# Designing a nanobody against EthD

The target is the bacterial ethyl tert-butyl ether degradation protein EthD.

Target sequence: MVKIVFCLRRNPAMSTEEFQDYWRNRHASLVAERAASLGILRYVQSHRLQTAAFDYMADERGCHVPPYDGVAELWFGSEKVLTRTKAPPEAALEATRDLIADEARFIDLQNSPIFVAVEHEIL

Starting nanobody, numbered sequentially along the chain: DVQLQESGGGLVQAGGSLRLSCAASGSALTEFTAGWWRQAPGKEREFVARINRFGVITLADSVKGRFTISIDSAENTLALQMNRLKPEDTAVYYCFAAMLHKYWGQGTQVTVSS

Computed backbone of the complex, before any changes:
């Protein structure tokens, strides 16, 4: 099992509240509707809390990189789901187009890292 | 969907040139990251070249200065110009296009004789 980790920075034309609302209430529905055709087994959004209460954690460690506004995680059954040799049905390709186009509405894509990961459960 | 078909492979002497072509149907290649991987006998596929939808090109170190990648958007074809070919370039060359999933062609054989 692998997952896509998408580390989001908000579109600078949006407020934090607009970004969180769009992501959870508009984009999430698009993902959920298309998940089966894309091979997405699980989808989780982590929204950064809007509080200074935890800023000391970065300060104590000397972390200088500004935090992301959120993290999206998408699970797939295997790496082969993404790298297979035969084209998926038209629905899967169109679903991908729809999601990429919608991501551009609320994500600052140039400053948002994306990568594929494998999990190692430690606890 | 997108379907990919490679052509232009063959036998060539070392130092020679070859131009591979990849014809796409179903979708415009300019929507994708498109490129080439190759596989020599008994080895894993290795990256050769790609061009993203913004026109940014990435080449493997082993082919820099020798290979050129381009898209003809009017013909919806991807090309790989391979110059100064070496025996170690011998492989099956696979065209790919990707957004979330990778789409692969069936491959074309390139053989470089010494």
């Amino acid at each position: 099992m692998v997952k896509i980790v998408f580390c989001l920075r908000r579109n600078p034309a949006m407020s934090t509240e607009e970004f969180q609302d769009y992501w959870r209430n508009r984009h999430a529905s698009l993902v959920a509707e298309r998940a089966a055709s894309l091979g997405i087994l699980r989808y989780v959004q982590s929204h950064r809390l809007q509080t200074a209460a935890f800023d000391y954690m970065a300060d104590e460690r000397g972390c200088h990189v500004p935090p992301y506004d959120g993290v999206a995680e998408l699970w797939f059954g295997s790496e082969k789901v993404l790298t297979r040799t035969k084209a998926p049905p038209e629905a899967a390709l169109e679903a991908t187009r729809d999601l990429i186009a919608d991501e551009a509405r609320f994500i600052d894509l140039q400053n948002s890292p994306i990568f594929v990961a494998v999990e190692h459960e430690i606890l | 969907d997108v379907q990919l078909q490679e052509s232009g492979g063959g036998l060539v002497q070392a130092g020679g040139s070859l131009r591979l072509s990849c014809a796409a149907s179903g979708s415009a290649l300019t929507e994708f990251t498109a490129g080439w991987w190759r596989q020599a006998p008994g080895k894993e596929r290795e990256f050769v070249a790609r061009i993203n939808r913004f026109g940014v090109i990435t080449l493997a170190d082993s082919v820099k200065g020798r290979f050129t990648i381009s898209i003809d958007s009017a013909e919806n074809t991807l090309a790989l110009q391979m110059n100064r070919l070496k025996p170690e370039d011998t492989a099956v060359y696979y065209c790919f296009a990707a957004m979330l999933h990778k789409y692969w062609g069936q491959g074309t054989q390139v053989t470089v004789s010494s």

Every structure and outcome here is a computed prediction, and none has been measured.

(1) The first mutant carries M99A and L100Y in the nanobody's CDR3, and it is predicted to bind much more weakly than the starting design. Originally, M99 lies against the target's L93, T96, R97 and I100, while L100 nestles among the target's L38, F76, L82 and T96. The mutant cannot be placed reliably, so we can only infer that alanine leaves a gap, tyrosine crowds its neighbours, or both.

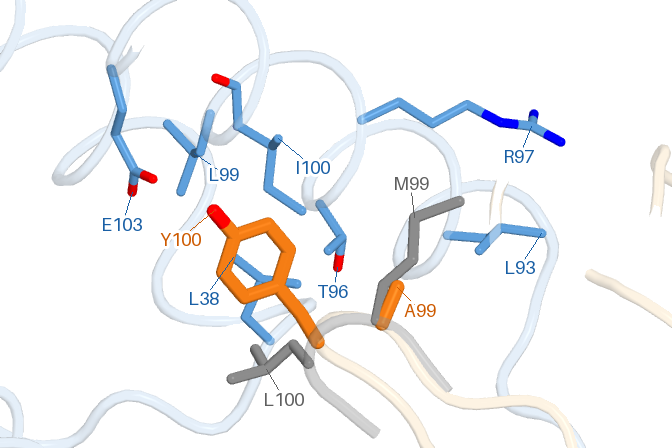
M99A and L100Y are overlaid on the earlier pose, with old side chains gray, new ones orange, and target residues, including L38, L93 and T96, blue. In every panel, a dashed line is a polar contact in that particular model; some don't hold up in repeat predictions, and the text doesn't count them.

(2) Back on the starting design, S27V in CDR1 is paired with Y103I in CDR3, and the mutant comes out behind in the prediction. Valine cannot make serine's hydrogen bond to the target's R97, and isoleucine lacks the ring that covers the target's A87, P88 and L93. Either loss could matter, but the new contacts are too uncertain to read.

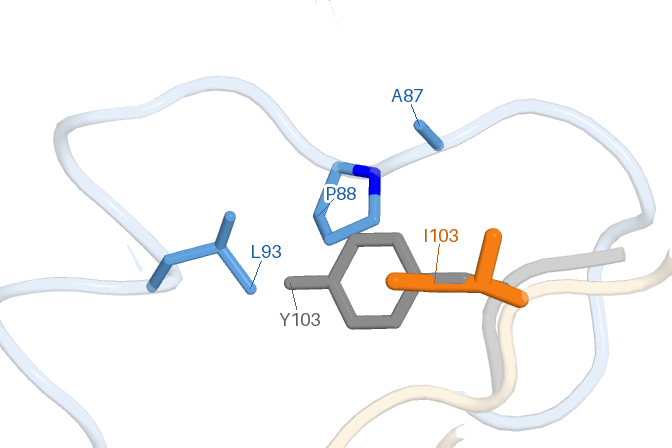
Y103I is shown with the target's A87, P88 and L93.

(3) With M99W and L100M, predicted binding is much weaker than for the starting design. No dependable arrangement emerges. Both side chains remain hydrophobic, which suggests that the surface around the target's L38 and T96 needs a particular shape as well as nonpolar character.

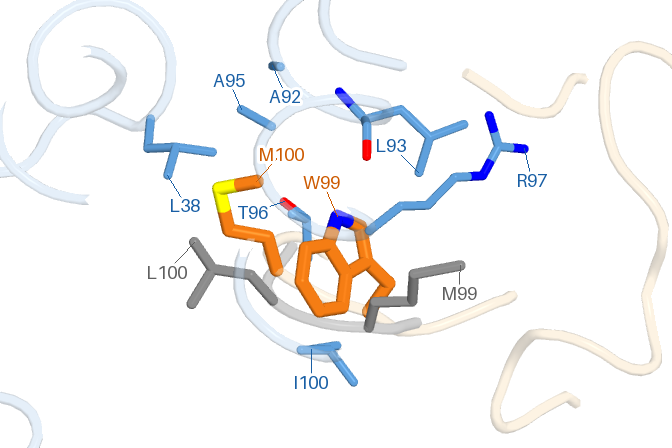
M99W and L100M are laid onto the earlier pose near the target's L38, L93, T96 and I100.

(4) R53L in CDR2, together with L100I, falls far behind the starting design in the prediction. The nanobody's R53 only grazes the target's I100, whereas its L100 is well surrounded. Isoleucine branches closer to the backbone than leucine and may fit that space poorly, though without a trustworthy pose or separate substitutions this remains a guess.

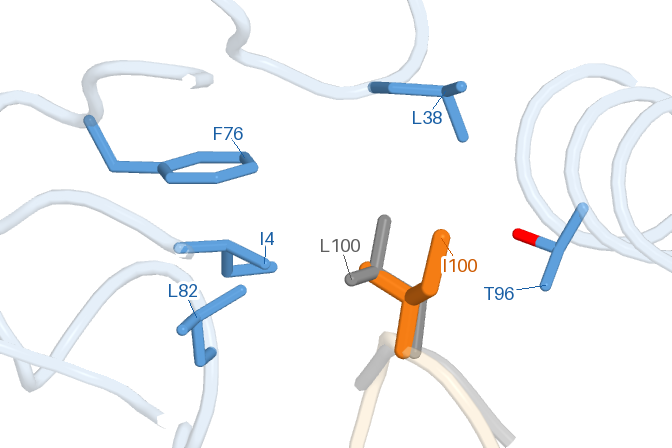
L100I is superimposed on the earlier pose among the target's I4, L38, F76, L82 and T96.

(5) The next mutant combines F32M in CDR1 with Y103L and is predicted to bind far more weakly than the starting design. Both original rings rest on the target's L93. Where their replacements sit is unresolved, but aliphatic chains may be poor substitutes for broad aromatic faces here.

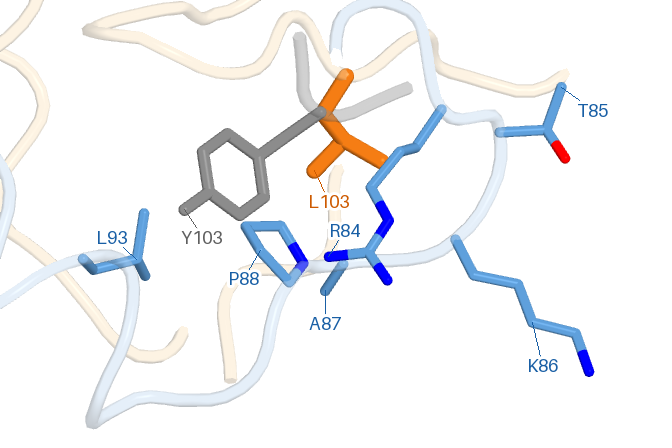
Y103L appears beside the target's R84 to P88 stretch and L93.

(6) At the same positions, F32Y and Y103E put the mutant far behind the starting design in the prediction. One adds a hydroxyl to a ring that touched the target's L93, and the other puts a charge where tyrosine covered the target's A87 and P88. The new pose is uncertain, but burying polar groups against this nonpolar patch would probably be costly.

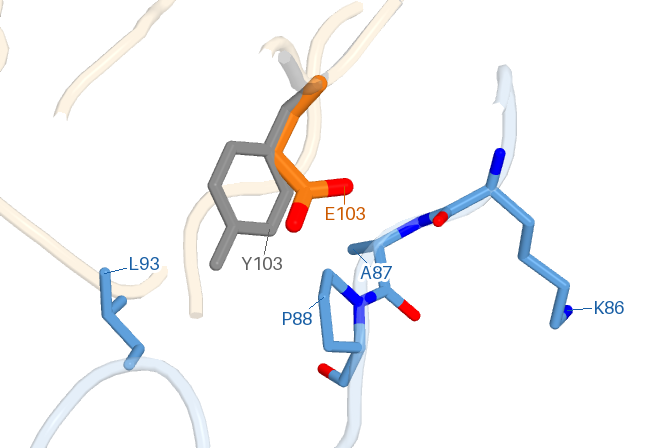
Y103E is overlaid on the earlier pose by the target's K86, A87, P88 and L93.

(7) R53V and L100M give much weaker predicted binding than the starting design, with no reliable placement on the target. Flexible methionine may fill the space by the target's L38 and L82 less well than leucine. Every replacement of the nanobody's L100 so far has fared badly, although always alongside another substitution.

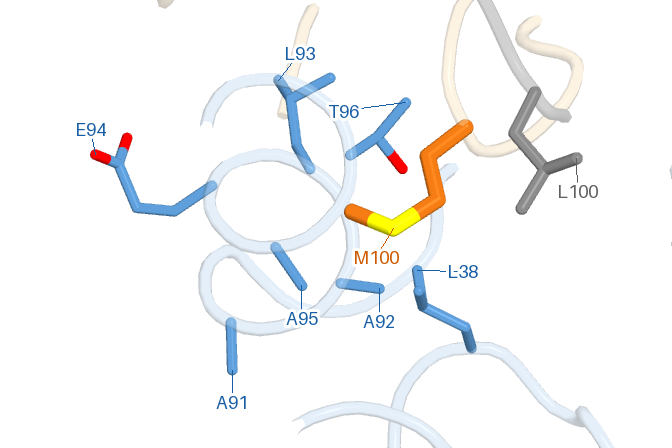
L100M is laid onto the earlier pose near the target's L38, A92, L93 and T96.

(8) Pairing F32L with Y103T leaves the mutant far behind the starting design in the prediction. Smaller side chains replace both rings that met the target's L93. The new contacts cannot be established, but threonine seems too short to span the target's A87, P88 and L93 as tyrosine does.

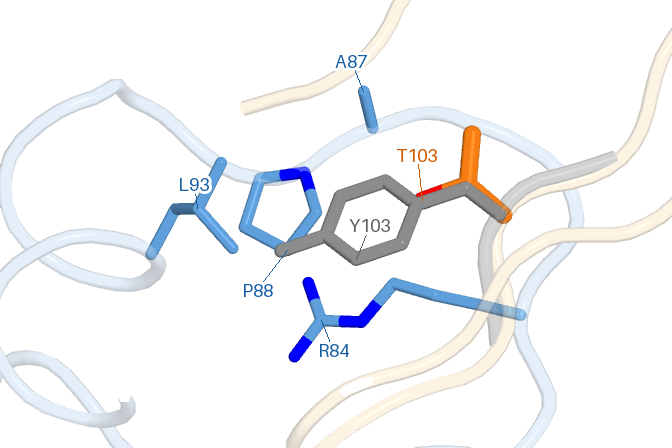
Y103T is superimposed on the earlier pose with the target's R84, A87, P88 and L93.

(9) Now H101F and Y103W change CDR3, and the mutant is predicted to bind more tightly than the starting design. Phenylalanine gives up histidine's hydrogen bond to the target's L38 backbone, but still touches the target's L38, L82 and P88 and adds V81 and R84. Tryptophan keeps tyrosine's contacts and also reaches the target's R84 and K86. Wider coverage of this target loop plausibly explains the gain, even though the nanobody's L100 loses touch with the target's F76. Both substitutions are carried forward.

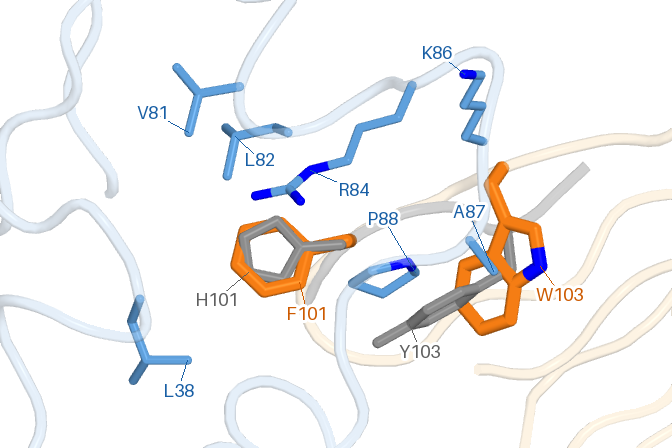
H101F and Y103W are shown with target residues including L38, V81, R84, K86 and P88.

(10) Adding L100K and F101W makes predicted binding much weaker than for mutant 9, the best design so far. There is no credible pose to inspect. Lysine would bring a charge against the target's L38 and L82, and tryptophan may overfill the space phenylalanine occupies between the target's V81 and P88.

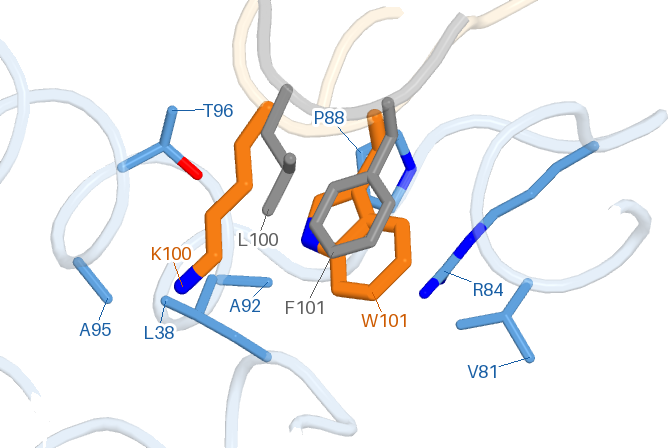
L100K and F101W are overlaid on the earlier pose near the target's L38, V81, P88 and T96.

(11) E31V in CDR1, with F101Y, comes out behind mutant 9 in the prediction. Valine forfeits the salt bridge to the target's R97 and finds no lasting contact. Tyrosine hydrogen-bonds to the target's L38 backbone and keeps most of phenylalanine's packing. Elsewhere, the nanobody's S27 loses its bond to R97, and its W104 leaves the target's T83. Releasing R97 is a plausible cause, though tyrosine may contribute.

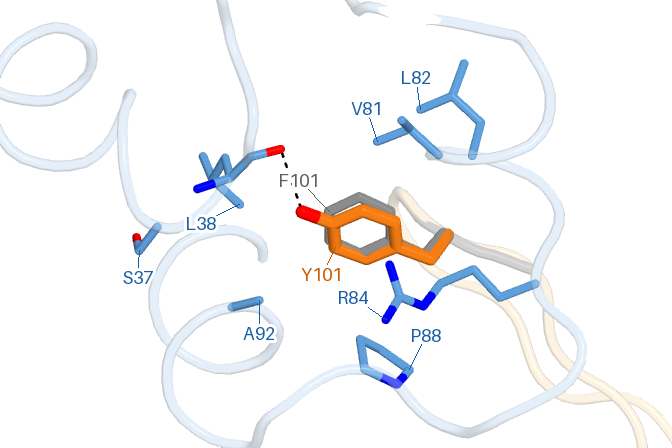
F101Y sits among the target's L38, V81, L82, R84, P88 and A92.

(12) The mutant with M99E and K102T in CDR3 is predicted to bind far more weakly than mutant 9. Methionine touched the target's T96, R97 and I100, but glutamate retains only T96, and the nanobody's S27 again lets go of R97. Threonine preserves the backbone hydrogen bonds to the target's L82 and R84 and adds contact with T83. Suspicion therefore falls on the charge at position 99, which faces a partly hydrophobic helix.

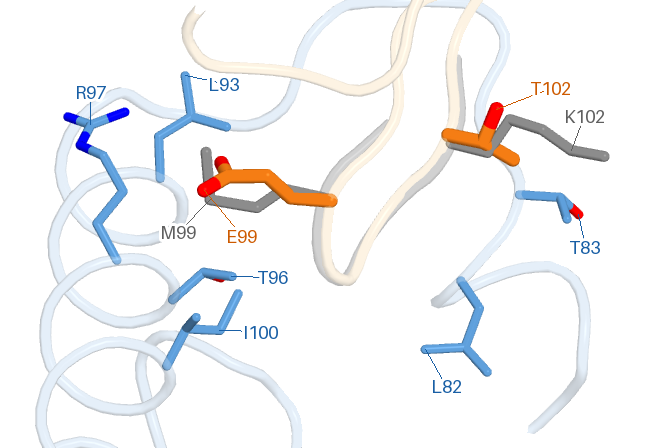
M99E and K102T are shown with the target's L82, T83, T96, R97 and I100.

(13) With S27H and the reversion F101H, the design comes out ahead of mutant 9 in the prediction. H27 trades serine's bond to the target's R97 for one to E90, and leans on the target's E90 and L93. H101 regains its bond to the target's L38 backbone while giving up V81 and L82. The nanobody's M99 shifts from the target's R97 and I100 to L93, which the nanobody's F32 largely leaves. The new hydrogen bonds may outweigh the lost packing, and phenylalanine at 101 is evidently dispensable. This becomes the best design so far.

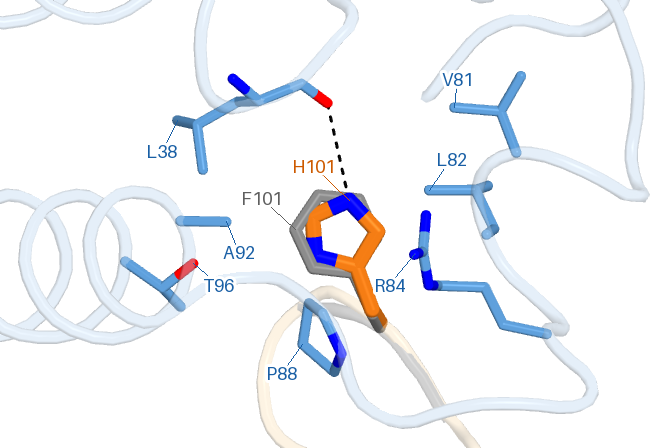
F101H appears with the target's L38, V81, L82, R84 and P88.

(14) F32N and R53K lead to much weaker predicted binding than mutant 13. Asparagine loses a faint contact with the target's L93, while lysine brushes the target's I100 as arginine did. These small changes hardly explain the drop. The nanobody's D1 bond and H27 packing at the target's E90 also disappear, so perhaps F32 helps hold that side of the nanobody in shape.

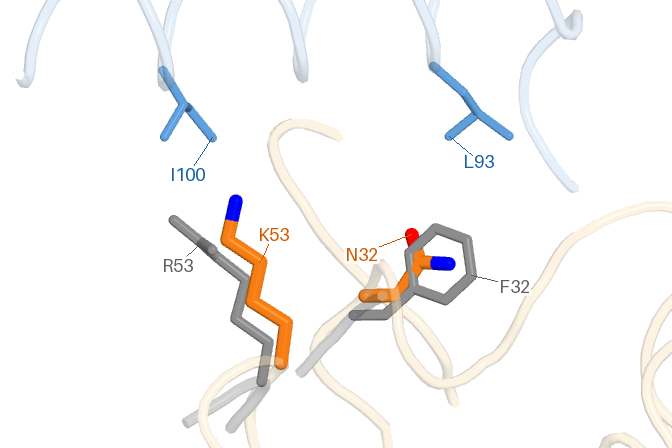
F32N and R53K are shown with the target's L93 and I100.

(15) K102Y and W103Y come out about level with mutant 13 in the prediction, and neither is kept. Y102 holds the backbone bond to the target's L82 but loses the one to R84, and Y103 retains only the target's P88. Renewed contacts from the nanobody's F32 and M99 to the target helix at L93, R97 and I100 may compensate.

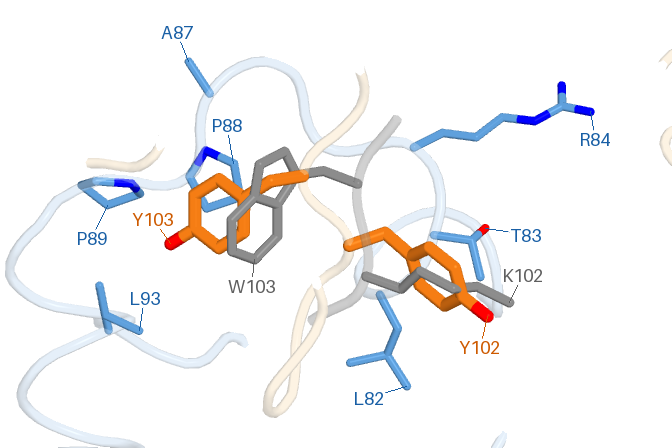
K102Y and W103Y lie beside the target's L82, T83, R84, P88 and L93.

(16) Carrying R53S and K102Q, the next mutant is predicted to bind more tightly than mutant 13. Serine gives up only a marginal contact with the target's I100. Glutamine keeps both backbone bonds and adds a hydrogen bond to the target's T83, a natural partner for an amide. The nanobody's M99 and H101 also regain the target's I100 and L82, respectively. The added bond may explain the gain, but the substitutions are not tested separately, and both are kept.

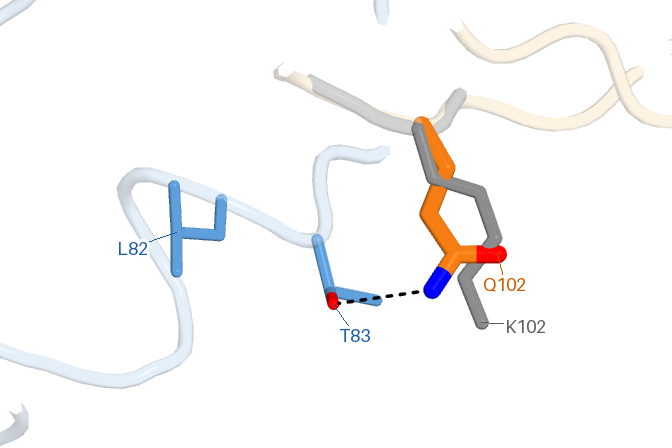
K102Q is shown with the target's L82 and T83.

Mutant 16 is the best design overall, differing from the start by S27H, R53S, K102Q and Y103W. It is predicted to bind much more tightly than the starting nanobody, with moderate confidence in the modelled interface.

Final sequence: DVQLQESGGGLVQAGGSLRLSCAASGHALTEFTAGWWRQAPGKEREFVARINSFGVITLADSVKGRFTISIDSAENTLALQMNRLKPEDTAVYYCFAAMLHQWWGQGTQVTVSS

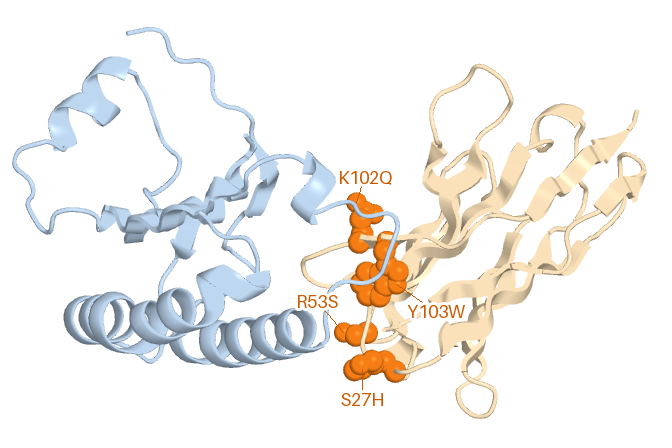
The final complex shows the target in pale blue and the nanobody in pale orange, with side chains that differ from the start as orange spheres.

So what does EthD want from a binder? Because substitutions come in pairs, preferences at single positions are inferences. The predictions favor an interface carried by CDR3, with methionine at 99 against the target helix and leucine at 100 beside the target's L38 and L82. They favor a modest ring at 101, where histidine also bonds to the target's backbone. At 102 they favor backbone pairing with the target's L82 and R84, with glutamine also bonding to T83. A broad aromatic at 103, tryptophan in the best design, covers the target loop alongside the nanobody's W104. At the edge, the nanobody's D1 and H27 hold the target's E90, and its E31 pairs with the target's R97.

The predictions disfavor charges or reshaped side chains at nanobody positions 99 and 100, nonaromatic residues at 103, and loss of the E31 salt bridge. They also favor leaving the nanobody's F32 in place, however little it touches the target.